Reading the interface of a minibinder, mutation by mutation

The target is a secretion system C-terminal sorting domain-containing protein from Ignavibacteriota, or possibly one domain of it: MASKDIIPDKYALEQNYPNPFNPSTVIEFSIPENAKNVKLTIYNALGERVAEVVNGSFEPGIYKYQWNAVNFASGLYIYELRTDKFVSVKKMMLLK

The starting minibinder has 83 residues: SESPVIFLWGSMNKNKIIVVYFDKKTGDANILYIDVDEDLSKEELIKKAEKEVKKHLKKEFGKEYDVKMEDEGDKLKVTATLL

Backbone model:
Amino acid sequence: MASKDIIPDKYALEQNYPNPFNPSTVIEFSIPENAKNVKLTIYNALGERVAEVVNGSFEPGIYKYQWNAVNFASGLYIYELRTDKFVSVKKMMLLK
Amino acid sequence: SESPVIFLWGSMNKNKIIVVYFDKKTGDANILYIDVDEDLSKEELIKKAEKEVKKHLKKEFGKEYDVKMEDEGDKLKVTATLL
């Protein structure tokens, strides 16, 4: 979940850790201002949406969310952070 | 005439377009960031990104593509057709 002890000066999406992962990884992102319509979405290698980790409004802060992929196949996944003002995408590798 | 590339989607905000595509041979995803320094209209940004993706694919795969992008609201539909 989130920590608001540090107020970031910009939006950011960090590389997940661990990567590769099995079966859990942590995705960190930064929100520098009140933001609506914040979505963190995971897609598989076929471009299909397989999870929506985050969907809602956020206060400024640094946030960490765990994704547990125990029920998903090994392979490449893409995660996207989208807000009204920011979009970023990164890839991660599930190795079971 | 089989394309080595699958386009999955794009994302757009004011001065940035992100395109994600999969390389069929490697099984890896490639993420392209197309940033502009100046304020462009949405239409101008899309046209610039289409050109940049076409250039990138020619560099990476040695192949000419017709690239079209269509803004569908919260996503960008990306189509790359091998010429």

The site spans several target strands and their adjoining loops. It mixes hydrophobic side chains, such as target I78, V87 and V89, with charged ones, such as target E80, R82 and K91. The binder faces it mainly with three strands of its own. Nothing here has been assayed: all structures and effects on binding are a model's predictions.

Each trial in this ranked series of variants is compared with the parent sequence, the best design up to that point. Residues belong to the binder unless identified as the target's.

Problem 1. What happens when N13A, in the first strand, is combined with I31F, in the third?

Solution. The pair is predicted to boost binding. N13 only grazes target K85, F86 and V87, whereas the smaller alanine settles against them. F31 keeps the isoleucine's contacts with target V89 and K90 and also reaches target I78 and K91. Elsewhere, a hydrogen bond to target R82 comes from the G73 backbone instead of S11, and V20 and A29 lose some packing. Closer fit at the mutated positions probably outweighs those losses, though neither mutation can be credited alone. Both enter the parent sequence.

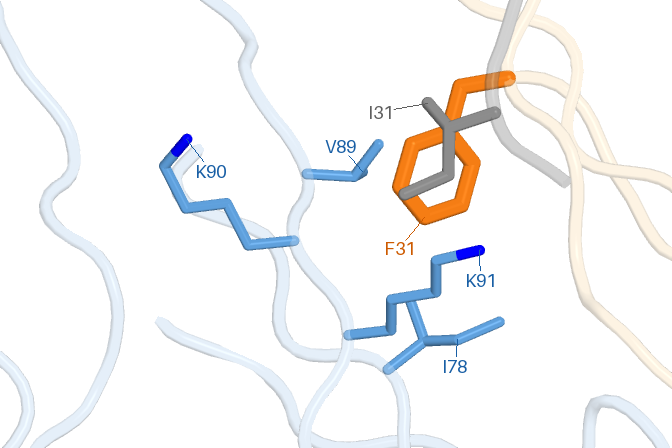
I31F beside target I78, V89, K90 and K91, with the old side chain in gray, the new one in orange and target residues in blue. In every panel, a dashed line is a polar contact in that particular model; the text follows the consensus of the predictions, so the two can differ.

Problem 2. How does Y33A, in the third strand, affect binding?

Solution. The variant is predicted to bind much more weakly. Y33 forms a hydrogen bond with the backbone of target V89, while alanine makes no lasting contact. The tyrosine seems to anchor this strand, its rigid ring holding a hydroxyl within reach of the target's main chain. Y33 stays.

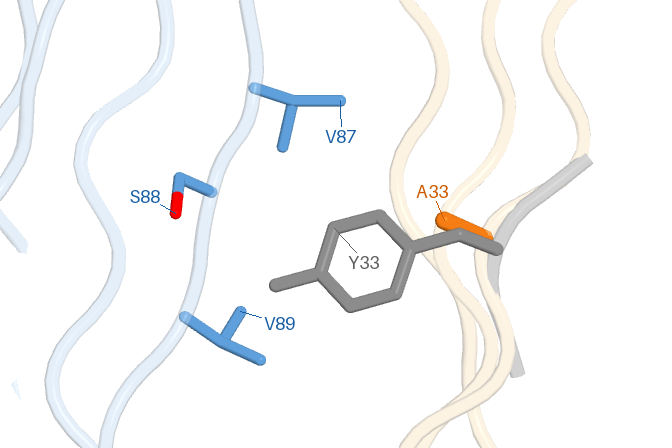
Y33A with target V87, S88 and V89.

Problem 3. What follows from I18F, which puts an aromatic ring in the second strand?

Solution. It is predicted to diminish binding sharply. I18 lies against target V87, S88 and V89, but with phenylalanine the binder cannot be placed reliably. Both side chains are hydrophobic, so the ring's size or shape is the likely difficulty. The parent sequence is unchanged.

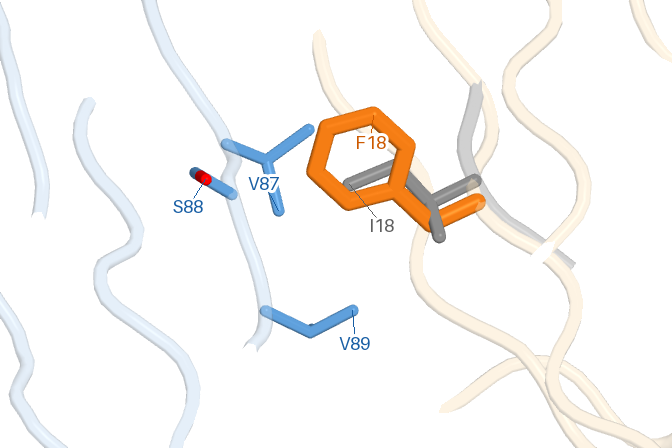
I18F with target V87, S88 and V89.

Problem 4. F31Q exchanges a ring for a polar amide. Which way does binding move?

Solution. Much weaker binding is predicted. F31 covers target I78, V89, K90 and K91, and the glutamine variant has no dependable bound arrangement. Lysines have long hydrocarbon stems, so this patch is greasier than its charges suggest and probably suits an amide poorly. F31 is retained.

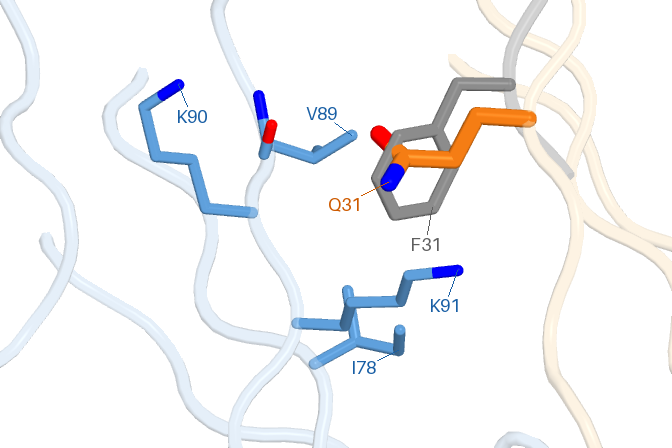
F31Q with target I78, V89, K90 and K91.

Problem 5. What does S11K, in the first strand, do?

Solution. It is predicted to diminish binding greatly, and is dropped. S11 hydrogen-bonds to target E80. A lysine might seem a natural partner for that acid, yet the variant's position on the target becomes uncertain. Lysine may be too long for the space, or may be repelled by nearby target R82.

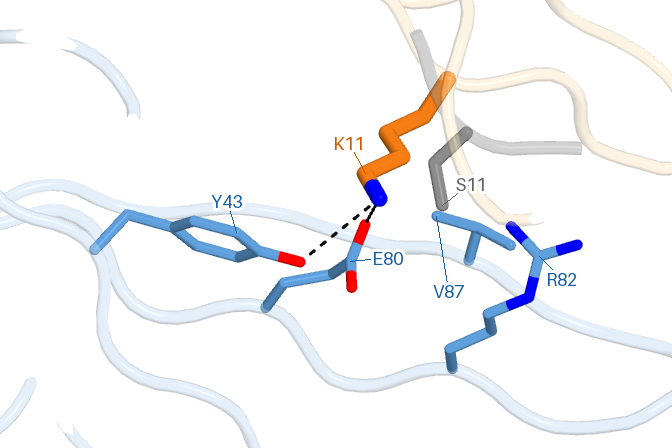
S11K with target Y43, E80, R82 and V87.

Problem 6. How do S11T and F31Q fare together?

Solution. This variant is predicted to bind far more weakly and is set aside. With no trustworthy model of the complex, it is unclear whether anything replaces the S11 bond to target E80 or the F31 packing around target V89. F31Q is very damaging by itself, so the trial says little about threonine at position 11.

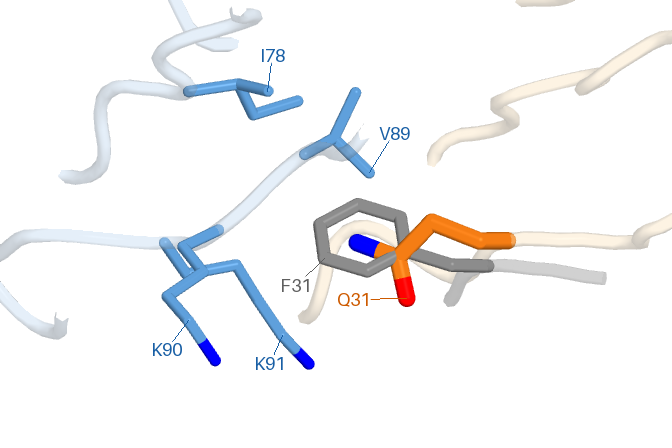
The F31Q mutation of this pair, with target I78, V89, K90 and K91.

Problem 7. M12D places an acid in the first strand. What is the effect?

Solution. Predicted binding falls steeply, so M12 remains. The methionine hydrogen-bonds to target R82 through its backbone, which aspartate could do in principle, but the variant finds no convincing placement. That contact does not explain the result. One possibility is that aspartate, a poor strand former, unsettles the binder's sheet.

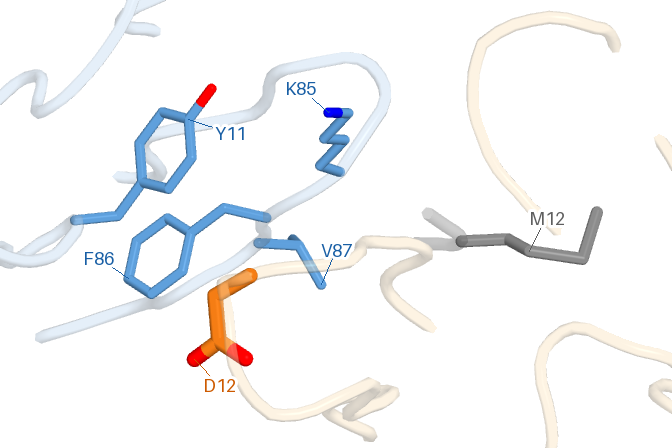
M12D laid onto the earlier design's pose, with target Y11, K85, F86 and V87.

Problem 8. What comes of F22R, which swaps a second-strand ring for a positive charge?

Solution. The variant is predicted to bind more tightly. F22 rests against target A45, whereas arginine donates a hydrogen bond to that residue's backbone. Hydrogen bonds also appear from W9 to target E80 and from Y33 to target S88, while the G73 bond to target R82 disappears. A long, flexible donor plausibly suits the backbone of this target loop, and the bonds gained elsewhere may contribute. F22R joins the parent sequence.

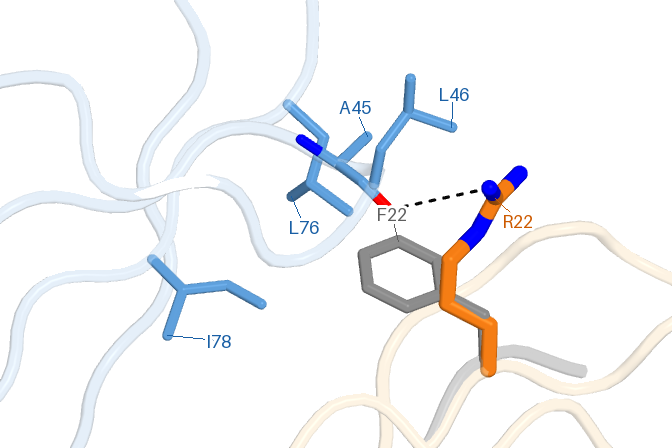
F22R with target A45, L46, L76 and I78.

Problem 9. I18V shortens a second-strand side chain by one carbon. How does the design respond?

Solution. The mutation is predicted to boost binding and is carried forward. Valine keeps the packing against target V87 and V89 and gives up that with target S88. A lost contact does not itself explain a gain, but alongside I18F it suggests a cramped spot where a compact side chain fits more comfortably.

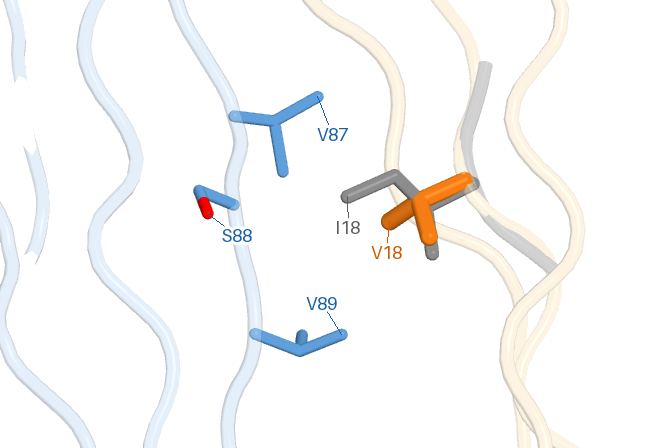
I18V with target V87, S88 and V89.

Problem 10. What is the result of K16I, also in the second strand?

Solution. The variant is predicted to bind much more weakly, so K16 is kept. The lysine lies along target K85, and with isoleucine the binding geometry is left in doubt. A flexible lysine can pack with its stem while turning its charge toward water, which a short, branched side chain may be unable to imitate.

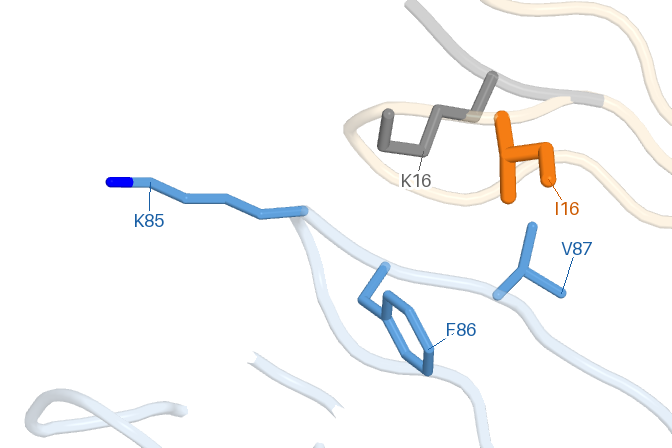
K16I superimposed on the earlier design's pose, with target K85, F86 and V87.

Problem 11. D74A removes a charge from a binder loop. What happens?

Solution. It is predicted to diminish binding and is not adopted. The backbone hydrogen bond from position 74 to target R82 survives. G73 also bonds to that arginine, and K75 gains contacts with target Y43 and G47, but W9 loses its hydrogen bond to target E80. The loop may be gaining contacts at the expense of a more valuable one.

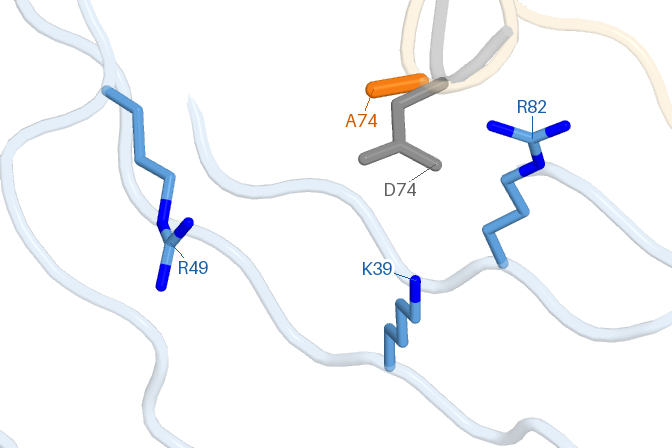
D74A with target K39, R49 and R82.

Problem 12. How does the design fare with W9L in the first strand and Y33T in the third?

Solution. It is predicted to bind far more weakly. W9 packs against target Y43, G47 and I78 and hydrogen-bonds to target E80, while leucine merely touches target Y43 and E80. Threonine loses the tyrosine's hold on target S88 and V89, and F31 parts from target I78. Both aromatics combine reach with a hydrogen-bonding group, which probably matters, though their shares of the loss cannot be separated. Neither mutation is kept.

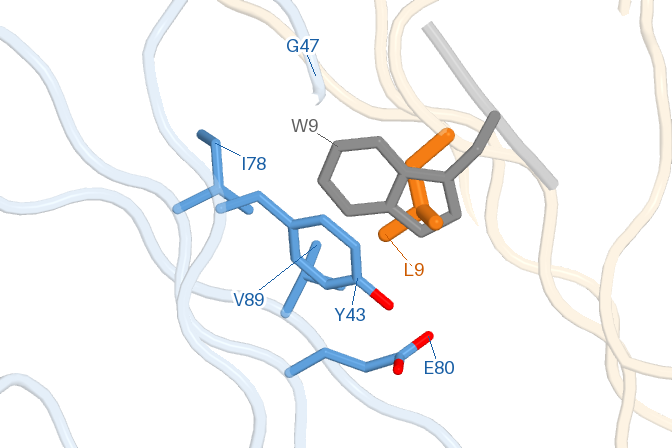
W9L with target Y43, G47, I78, E80 and V89.

Problem 13. F31T introduces a small residue common in strands. What does it do to binding?

Solution. It is predicted to diminish binding. Threonine touches target V89 but no longer reaches target I78, K90 or K91. A regained backbone bond from G73 to target R82 apparently cannot make up for the uncovered surface. The parent sequence stands.

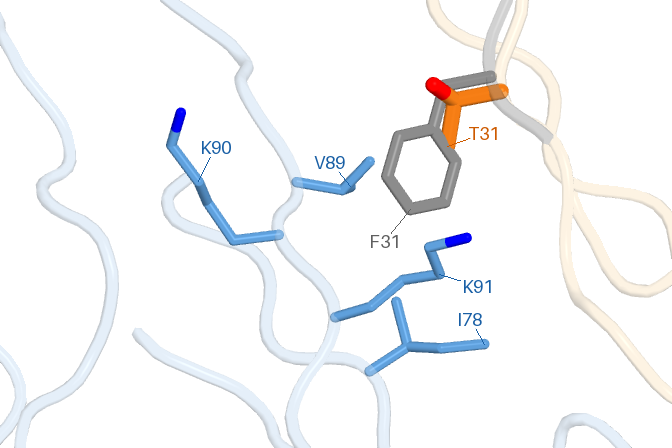
F31T with target I78, V89, K90 and K91.

Problem 14. What about V18Y, which brings a ring and a hydroxyl to the second strand?

Solution. A large drop in binding is predicted, and V18 stays. Tyrosine preserves the contacts with target V87 and V89 and adds packing and a hydrogen bond to target E80, while S11 gains a bond to target R82. However, W9 loses its own bond to target E80, and L8 leaves target L46 and G47. As with phenylalanine, bulk here appears to disturb the wider interface.

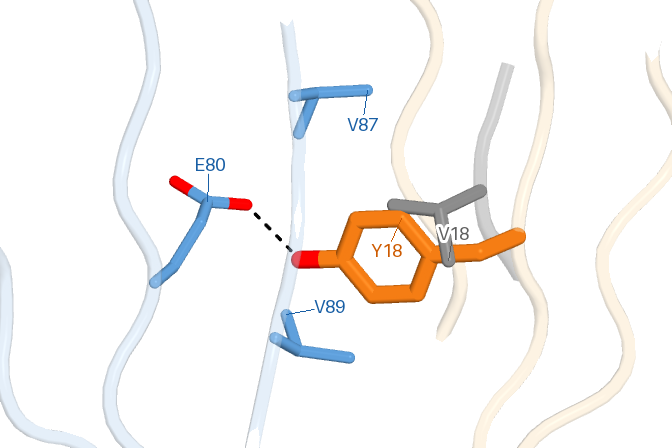
V18Y with target E80, V87 and V89.

Problem 15. A13E adds an acid to the first strand, and Y33F takes a hydroxyl from the third. What is their joint effect?

Solution. Together they are predicted to diminish binding severely, and both are left behind. In the parent sequence, A13 nestles against target K85, F86 and V87, and Y33 hydrogen-bonds to target S88 and V89. The variant yields no reliable complex. Glutamate may crowd the target loop, and phenylalanine cannot make the hydroxyl's bonds, so either or both could be responsible.

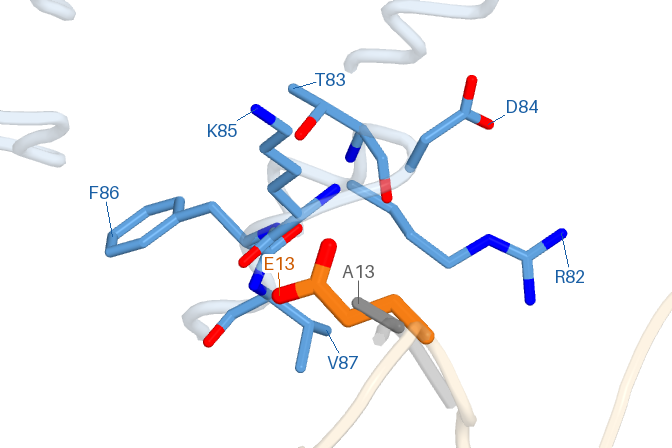
A13E laid onto the earlier design's pose, with target residues R82 through V87.

Problem 16. K14E reverses a charge in a binder loop. How does binding respond?

Solution. Predicted binding is essentially unchanged, and the parent sequence keeps K14. Lysine and glutamate make the same backbone-to-backbone hydrogen bond with target D84. That contact does not use the side chain, which probably explains the tolerance.

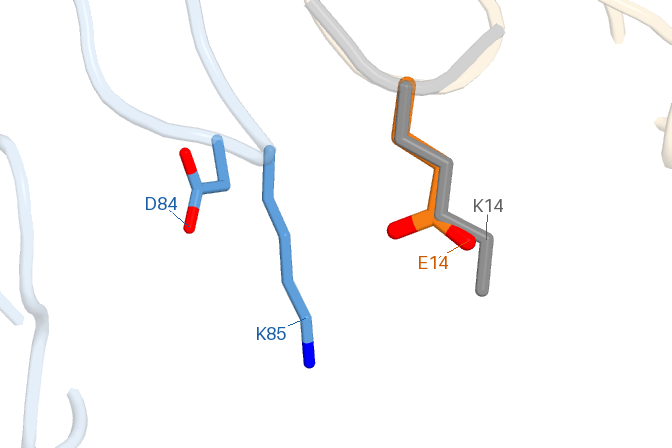
K14E with target D84 and K85.

Problem 17. F31L trades an aromatic side chain for an aliphatic one. What follows?

Solution. The variant is predicted to bind much more weakly and is passed over. Of the patch that F31 covers, leucine touches only target V89. L8 also loses contact with target G47, and Y33 its hydrogen bond to target S88. Hydrophobicity alone seems insufficient at position 31, where the ring's broad face appears to count.

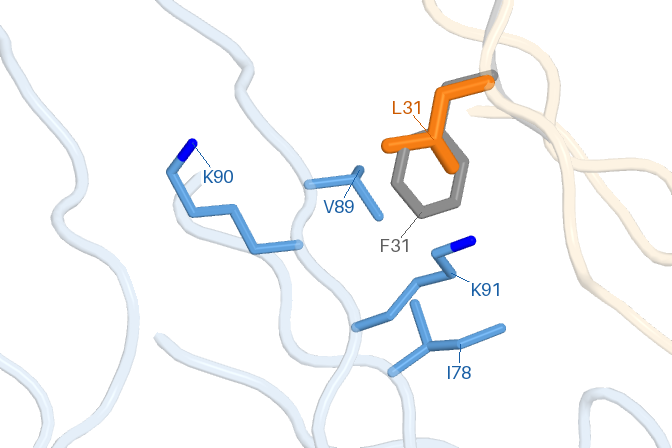
F31L with target I78, V89, K90 and K91.

The best design overall comes from trial 9 and carries N13A, I18V, F22R and I31F. Its interface is modelled with confidence, and it is predicted to bind far more tightly than the starting design.

Its sequence is: SESPVIFLWGSMAKNKIVVVYRDKKTGDANFLYIDVDEDLSKEELIKKAEKEVKKHLKKEFGKEYDVKMEDEGDKLKVTATLL

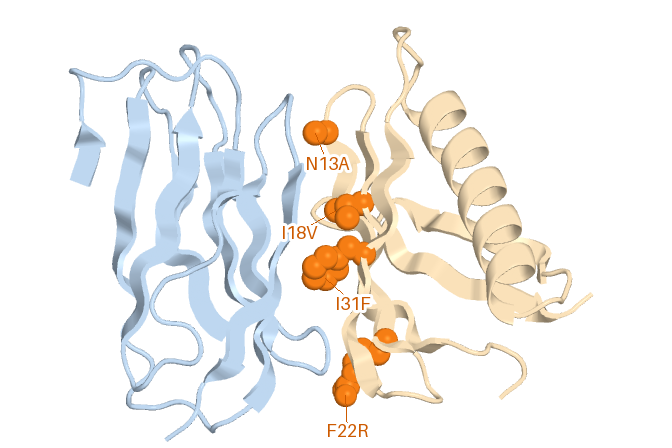
The whole final complex, with the target in pale blue, the binder in pale orange and side chains that differ from the start as orange spheres.

Against this target, the predictions favor a sheet that pairs large aromatics with compact neighbors. They favor phenylalanine at 31 to span target I78, V89, K90 and K91, and tyrosine at 33 to hydrogen-bond with target S88 and the V89 backbone. Tryptophan at 9 supplies packing and a bond to target E80, although it is never varied alone. Small residues are preferred facing target E80 and V87: serine at 11, valine at 18 and, on the evidence of paired mutations, alanine at 13. Long, flexible side chains suit the target's loops, with arginine at 22 reaching the backbone of target A45 and lysine at 16 lying against target K85.

The predictions disfavor rings at 18, smaller or polar replacements at 31, truncation at 33, lysine at 11, aspartate at 12, isoleucine at 16 and alanine at 74. They also suggest judging each new contact by what it displaces, especially the hold of L8 and W9 on the target.